User: The target is 8-oxo-dGTP diphosphatase from Cyclobacteriaceae. Where does this 68-residue minibinder sit on it?

Target: MCNTLQVVCAIIVQNNRVLCAQRAENMSLPLKWEFPGGKIEPGESPENCLKREIKEELNLFIEVGKRLKSNVHTYGEGRQIELIPFLARIKGGDLQVREHKQVIWKGFHDLKNLDWAEADIPIMRVFVKNHSQIE

Starting binder: LELVQKYTKELQKSLAELREDDSLLTYEGSHLFVRKGDNIYIRDAKGTDYVIEAKDVTSPEPKVREIQ

Co-folded model of the target and the binder:
């Protein structure tokens, strides 16, 4: 646990579409797609971290909903992250793409077609399964 | 016009993958792309609207047309 970095991400749903963000060329994992979010800071709750990160990255105010199953992913040199997804809804703000190359509102059935970062793939697949089969 | 054509060319892969009503917003919100039917509609930061036929986004020099 002490050696695993905790990162939160938001599965932001609106009009049966999910907001997907592409990492910029100058970032690690360049041009990979991800659910937007960020690293939890000391003393910060996961929910407050997510609200802070989404406001910083996208200029959106979100309502943080259900926490979903996390994914623990190991990068090179043994660095581990725990990626913790939350369902989220937009409450306000005007979408601005402040850090990413682009964002796309994508239909649930087409999410698998993006070039996801490896840590995000299991989360995306579980989301699609649960939302294409559950009314 | 020159900037919108530059972004259209740069984002050809993403634009080709848009499905009906999908939208794409570029860095700092400079360009909004929306797929409607056989067309992709574009609004730049100044509020100018453009269109390109979806089939043409993959051409070597995609040609975007300004609209009212």
């Amino acid at each position: 646990m002490c050696n695993t970095l905790q990162v939160v991400c938001a599965i932001i749903v609106q009009n049966n579409r999910v907001l997907c963000a592409q990492r910029a060329e100058n970032m690690s994992l360049p041009l990979k797609w991800e659910f937007p979010g960020g690293k939890i800071e000391p003393g910060e709750s996961p929910e407050n971290c997510l609200k802070r990160e989404i406001k910083e990255e996208l200029n959106l105010f979100i309502e943080v909903g259900k926490r979903l199953k996390s994914n623990v992913h190991t990068y090179g040199e043994g660095r581990q992250i725990e990626l913790i997804p939350f369902l989220a809804r937009i409450k306000g703000g005007d979408l601005q793409v402040r850090e990413h190359k682009q964002v796309i509102w994508k239909g649930f059935h087409d999410l698998k077609n993006l070039d996801w970062a490896e840590a995000d793939i299991p989360i995306m697949r579980v989301f699609v399964k649960n939302h294409s089969q559950i009314e | 016009l020159e900037l919108v054509q530059k972004y259209t060319k740069e984002l050809q892969k993403s634009l080709a993958e848009l499905r009906e009503d999908d939208s794409l917003l570029t860095y700092e919100g400079s360009h909004l792309f929306v797929r409607k039917g056989d067309n992709i509609y574009i609004r730049d930061a100044k509020g100018t609207d453009y269109v390109i036929e979806a089939k043409d986004v993959t051409s070597p020099e995609p040609k975007v047309r300004e609209i009212q």

Expert: It lies along an exposed strand edge, pairing backbones with target Lys101, Val103 and Trp105, with its first helix alongside. All structures and changes in binding here come from computation, not experiment.

User: What happens with binder serine 14 to leucine plus serine 23 to tyrosine?

Expert: Helix residue Ser14 hydrogen-bonds to target Gln102, and strand residue Ser23 pairs with target Trp105. The predicted effect is strongly negative, and no reliable pose emerges. This design alone cannot show which substitution is responsible.

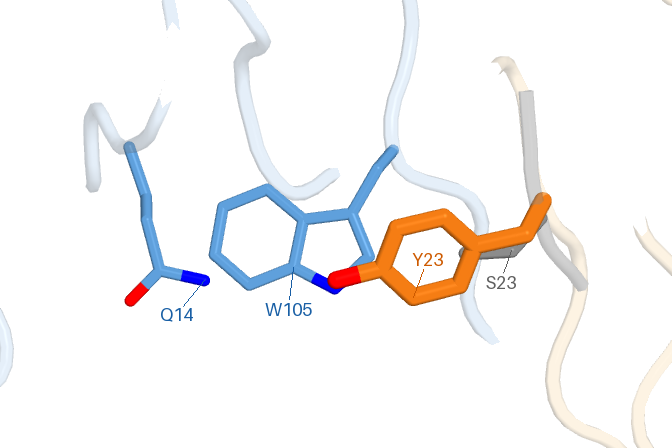
Serine 23 to tyrosine near target Gln14 and Trp105, with the old side chain gray, the new orange and target residues blue. In every panel, a dashed line is a polar contact in that particular model; the discussion ignores those that don't recur across predictions.

User: And serine 14 to leucine alone?

Expert: This removes the hydroxyl bonded to target Gln102. Predicted affinity is much higher, making this the running best. Leu14 rests against target Trp33, probably burying nonpolar surface. That implicates Tyr23 in the previous result.

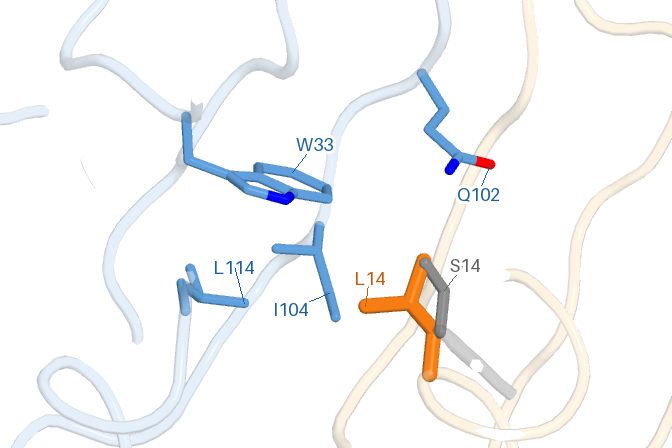
Serine 14 to leucine, with target Trp33, Gln102, Ile104 and Leu114.

User: Building on that, glutamate 10 to glutamine?

Expert: In the running best, this helix residue hydrogen-bonds to target Gln22. The modelled interface deteriorates. Glutamine only grazes target Gln22 and Leu31, suggesting that the carboxylate is the better polar partner.

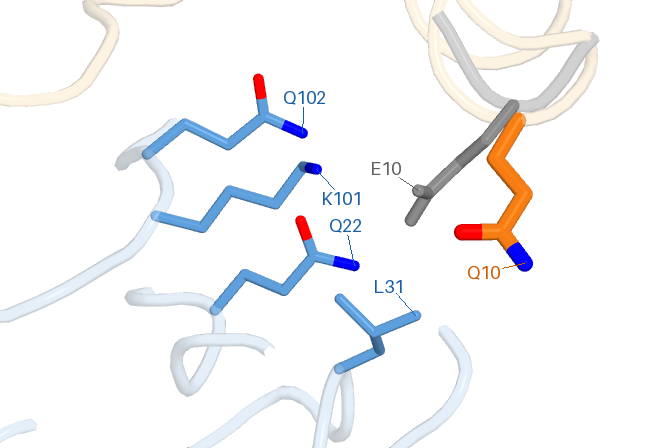
Glutamate 10 to glutamine, with target Gln22, Leu31, Lys101 and Gln102.

User: What about leucine 18 to tryptophan?

Expert: Leu18, in the loop after the helix, leans on target Ile104. The design is a far poorer predicted binder. Its placement is uncertain, perhaps because the double ring is too bulky here.

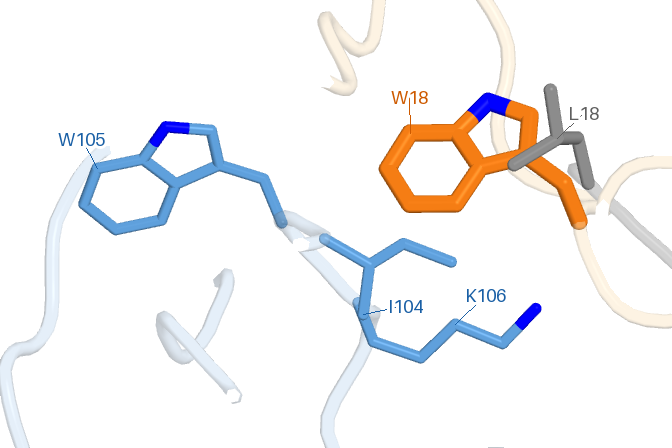
Leucine 18 to tryptophan, overlaid on the earlier pose, with target Ile104, Trp105 and Lys106.

User: Leucine 11 to asparagine?

Expert: From the helix, Leu11 just brushes target Gln102. The predicted effect is positive, and this becomes the running best. Asn11 hydrogen-bonds to that glutamine, whose amide may suit its particular reach and shape. Meanwhile, binder Asp22 loses its salt bridge to target Lys106.

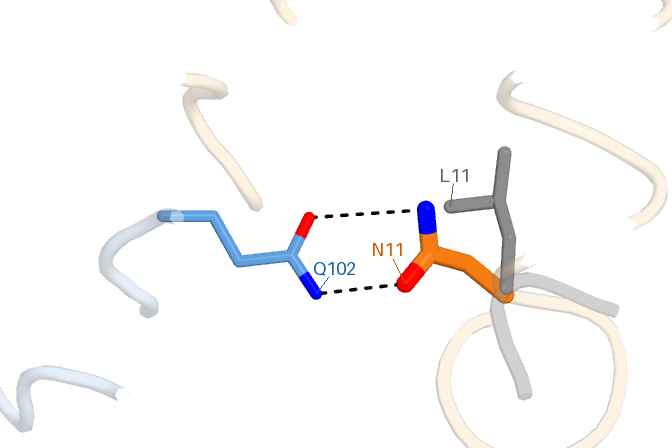
Leucine 11 to asparagine, beside target Gln102.

User: How does leucine 24 to phenylalanine fare?

Expert: Strand residue Leu24 nestles against target Gln102 and Ile104. Predicted affinity is much lower. Phenylalanine touches both, but binder Leu18 loses contact with target Ile104, so the ring may disturb neighboring packing.

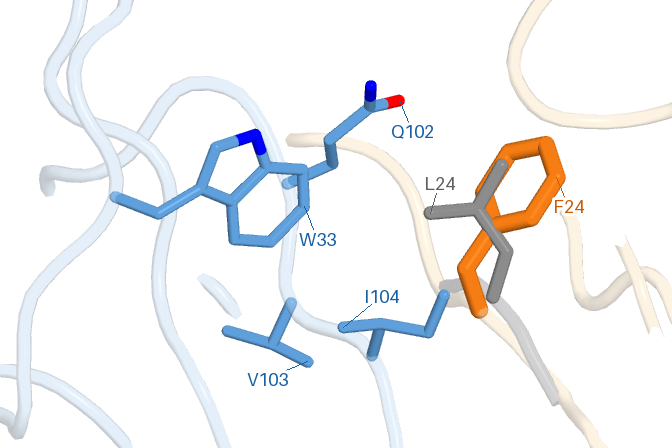
Leucine 24 to phenylalanine, with target Trp33, Gln102, Val103 and Ile104.

User: And leucine 25 to phenylalanine?

Expert: Leu25 contacts target Leu95 and Val97 while pairing backbones with Val103. This design is inferior by the score. The pairing survives, but the ring trades target Val97 for Val103, suggesting that leucine better matches this hydrophobic patch.

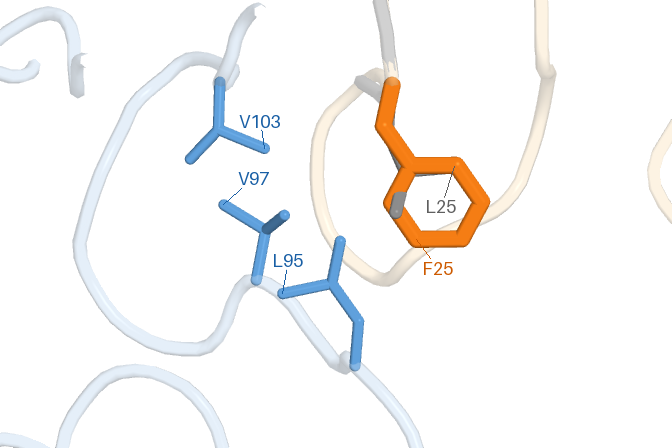
Leucine 25 to phenylalanine, with target Leu95, Val97 and Val103.

User: Aspartate 22 to leucine?

Expert: On the strand, Asp22 forms a salt bridge with target Arg17, though it also lies near the negative target Asp110. The modelled interface deteriorates sharply. No dependable arrangement appears, probably because leucine cannot complement the arginine's charge.

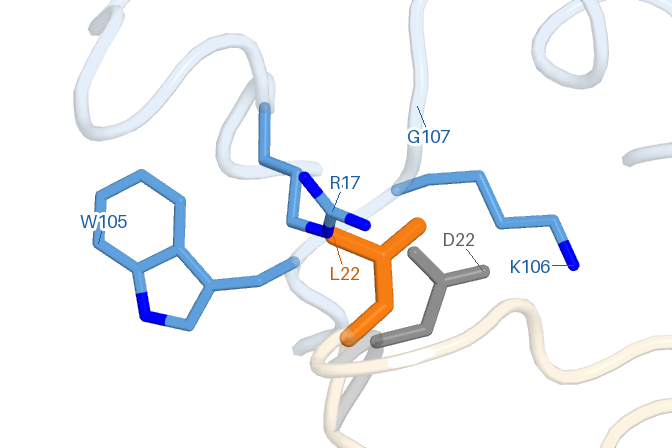
Aspartate 22 to leucine, overlaid on the earlier pose, with target Arg17, Trp105, Lys106 and Gly107.

User: What does leucine 24 to tyrosine do?

Expert: It replaces the side chain lying against target Gln102 and Ile104. The predicted effect is strongly negative, leaving the pose unresolved. Taken with phenylalanine, this suggests that aromatic rings fit poorly here.

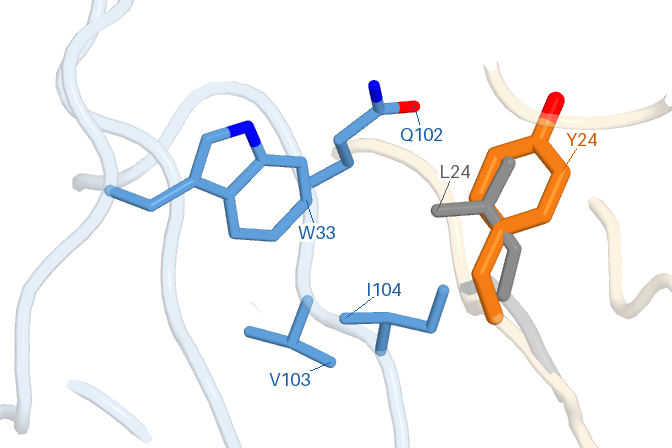
Leucine 24 to tyrosine, with target Trp33, Gln102, Val103 and Ile104.

User: Leucine 14 to tyrosine?

Expert: Leu14 now touches target Trp33 and Ile104. Predicted affinity is lower. Tyrosine hydrogen-bonds to target Gln22 and Trp33 and lies against Trp33 and Leu114. However, it leaves Ile104, and binder Glu17 loses a backbone hydrogen bond to target Lys106, losses that may outweigh the gains.

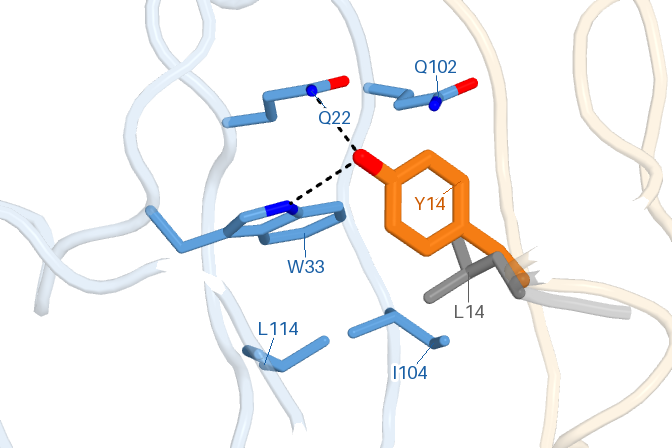
Leucine 14 to tyrosine, with target Gln22, Trp33, Gln102, Ile104 and Leu114.

User: What about aspartate 21 to arginine with glutamate 28 to aspartate?

Expert: Strand residue Asp21 skims target Arg17, while loop residue Glu28 pairs backbones with target Val97. The result is a much poorer predicted binder with no settled position. Repulsion between arginines is plausible, but neither substitution is isolated.

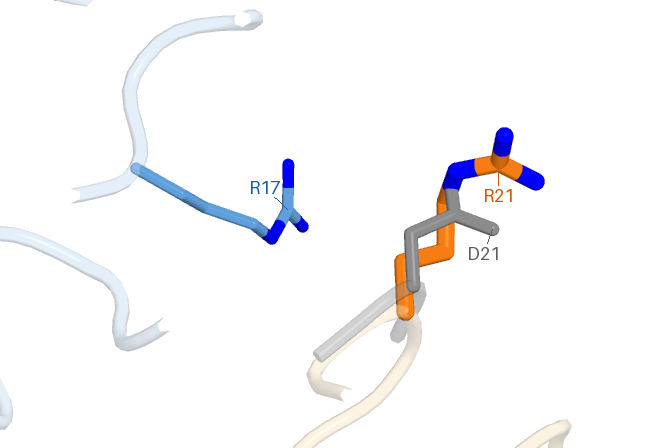
Aspartate 21 to arginine, beside target Arg17.

User: Arginine 19 to histidine with threonine 26 to tryptophan?

Expert: Loop residue Arg19 makes a salt bridge to target Asp110, and strand residue Thr26 lightly contacts target Val97, Lys101 and Gln102. Predicted affinity is far lower. His19 hydrogen-bonds to target Asp110, and Trp26 lies against target Lys101 and Gln102. The lost charge pair, the added bulk or both could be responsible.

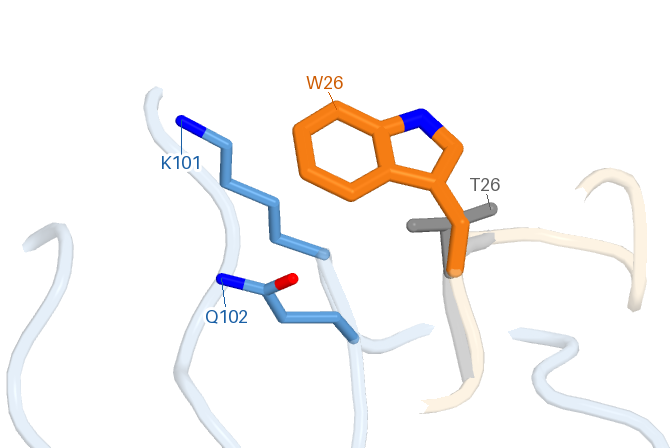
Threonine 26 to tryptophan, with target Lys101 and Gln102.

User: Asparagine 11 to serine?

Expert: Asn11 hydrogen-bonds to target Gln102. The modelled interface deteriorates greatly. Serine also bonds to that residue, so the contacts do not explain the drop.

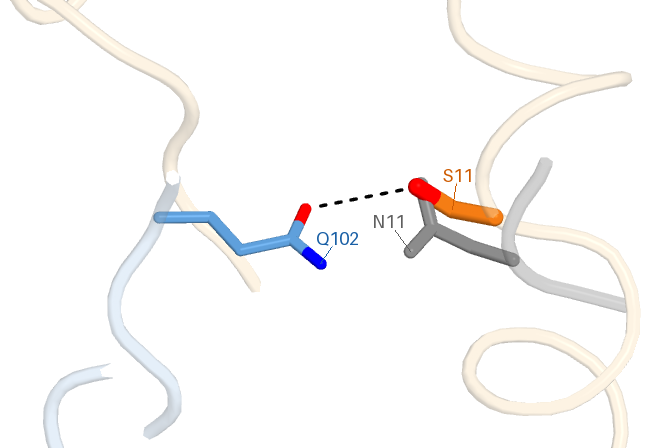
Asparagine 11 to serine, beside target Gln102.

User: How about tyrosine 27 to aspartate?

Expert: In the loop beyond the strand, Tyr27 leans on target Arg98 and pairs backbones with target Lys101. Predicted affinity is essentially unchanged, so the running best keeps tyrosine. Aspartate retains only the backbone bond. Either the ring contributes little, or gains elsewhere compensate, including binder Asp22 bridging to target Lys106.

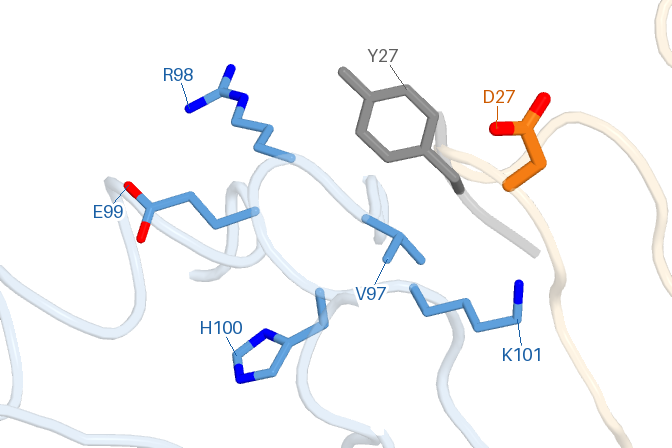
Tyrosine 27 to aspartate, with target Val97 through Lys101.

User: And tyrosine 27 to arginine?

Expert: Again the ring against target Arg98 is replaced. The modelled interface improves, giving a new running best. Arg27 keeps the backbone pairing, stretches along target Val97 through Lys101, and hydrogen-bonds to the backbone of Glu99 and His100. Its length and hydrogen-bond donors probably suit this loop. Binder Asp22 also regains its bridge to target Lys106.

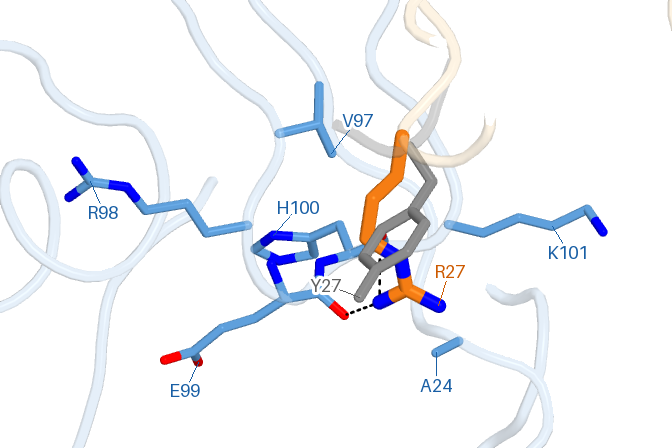
Tyrosine 27 to arginine, with target Ala24 and Val97 through Lys101.

User: Arginine 27 to valine?

Expert: Arg27 spans that target loop. Valine makes a poorer predicted binder. It keeps the backbone pairing and touches target Val97 and Lys101, but probably suffers from lacking arginine's reach and side-chain hydrogen bonds.

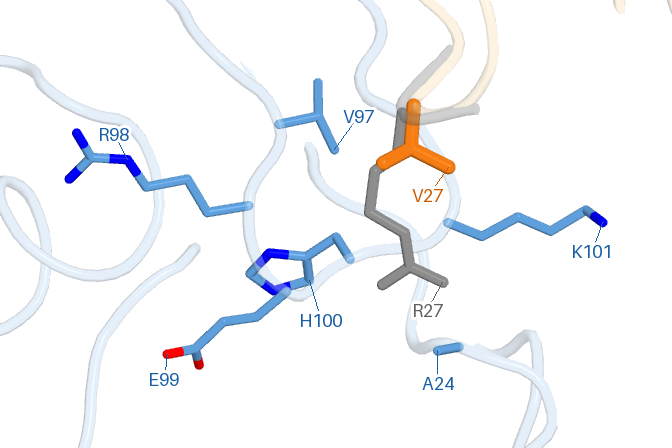
Arginine 27 to valine, with target Ala24 and Val97 through Lys101.

User: What of aspartate 21 to glycine with histidine 31 to isoleucine?

Expert: Asp21 now hydrogen-bonds through its backbone to target Arg17, and loop residue His31 has no lasting target contact. The predicted effect is positive, and both substitutions join the running best. Gly21 keeps the bond, Ile31 also lacks a consistent target partner, and binder Glu10 gains a salt bridge to target Lys101. The benefit may be indirect, and neither substitution can be credited alone.

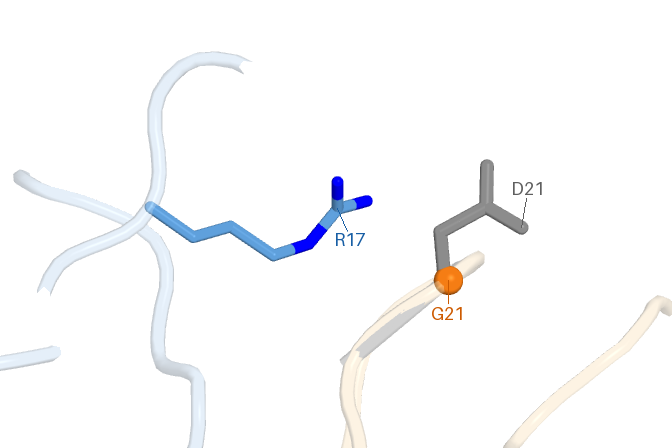
Aspartate 21 to glycine, beside target Arg17.

User: Leucine 18 to phenylalanine?

Expert: Leu18 sits against target Ile104. The predicted effect is neutral, so leucine stays. Phenylalanine preserves that contact, while extra packing by binder Arg19 and Thr26 may offset binder Glu17 losing its bond to target Lys106. A single ring apparently fits where tryptophan does not.

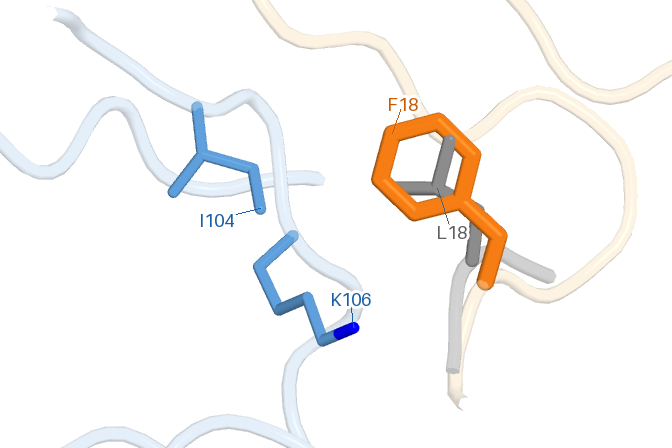
Leucine 18 to phenylalanine, with target Ile104 and Lys106.

User: Which design is best overall?

Expert: The one combining leucine 11 to asparagine, serine 14 to leucine, aspartate 21 to glycine, tyrosine 27 to arginine and histidine 31 to isoleucine. It is a far better predicted binder than the start, with a confidently modelled interface.

Its sequence: LELVQKYTKENQKLLAELREGDSLLTREGSILFVRKGDNIYIRDAKGTDYVIEAKDVTSPEPKVREIQ

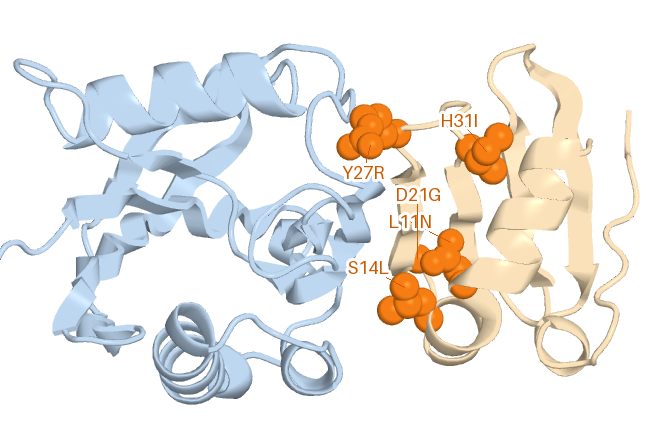
The whole final complex, with the target pale blue, the binder pale orange and side chains that differ from the start as orange spheres.

User: What does this target want from a binder?

Expert: The predictions favor backbone pairing from binder positions 23, 25 and 27 to target Trp105, Val103 and Lys101, supported by moderately sized hydrophobic side chains. Leucines at 14, 18 and 24 cover the patch around target Trp33 and Ile104, with phenylalanine tolerated at 18. Binder Leu25 meets target Leu95 and Val97.

Around that core, they favor matched polar partners: binder Glu10 with target Lys101, Asn11 with target Gln102, Arg19 with target Asp110, Asp22 with target Arg17, and Arg27 with the target loop's backbone.

They disfavor aromatic rings at binder positions 24 and 25, tyrosine at 14 and probably 23, tryptophan at 18, serine at 11, and losing the negative charge at 10 or 22. In these models, side-chain fit appears to matter more than added bulk or extra contacts.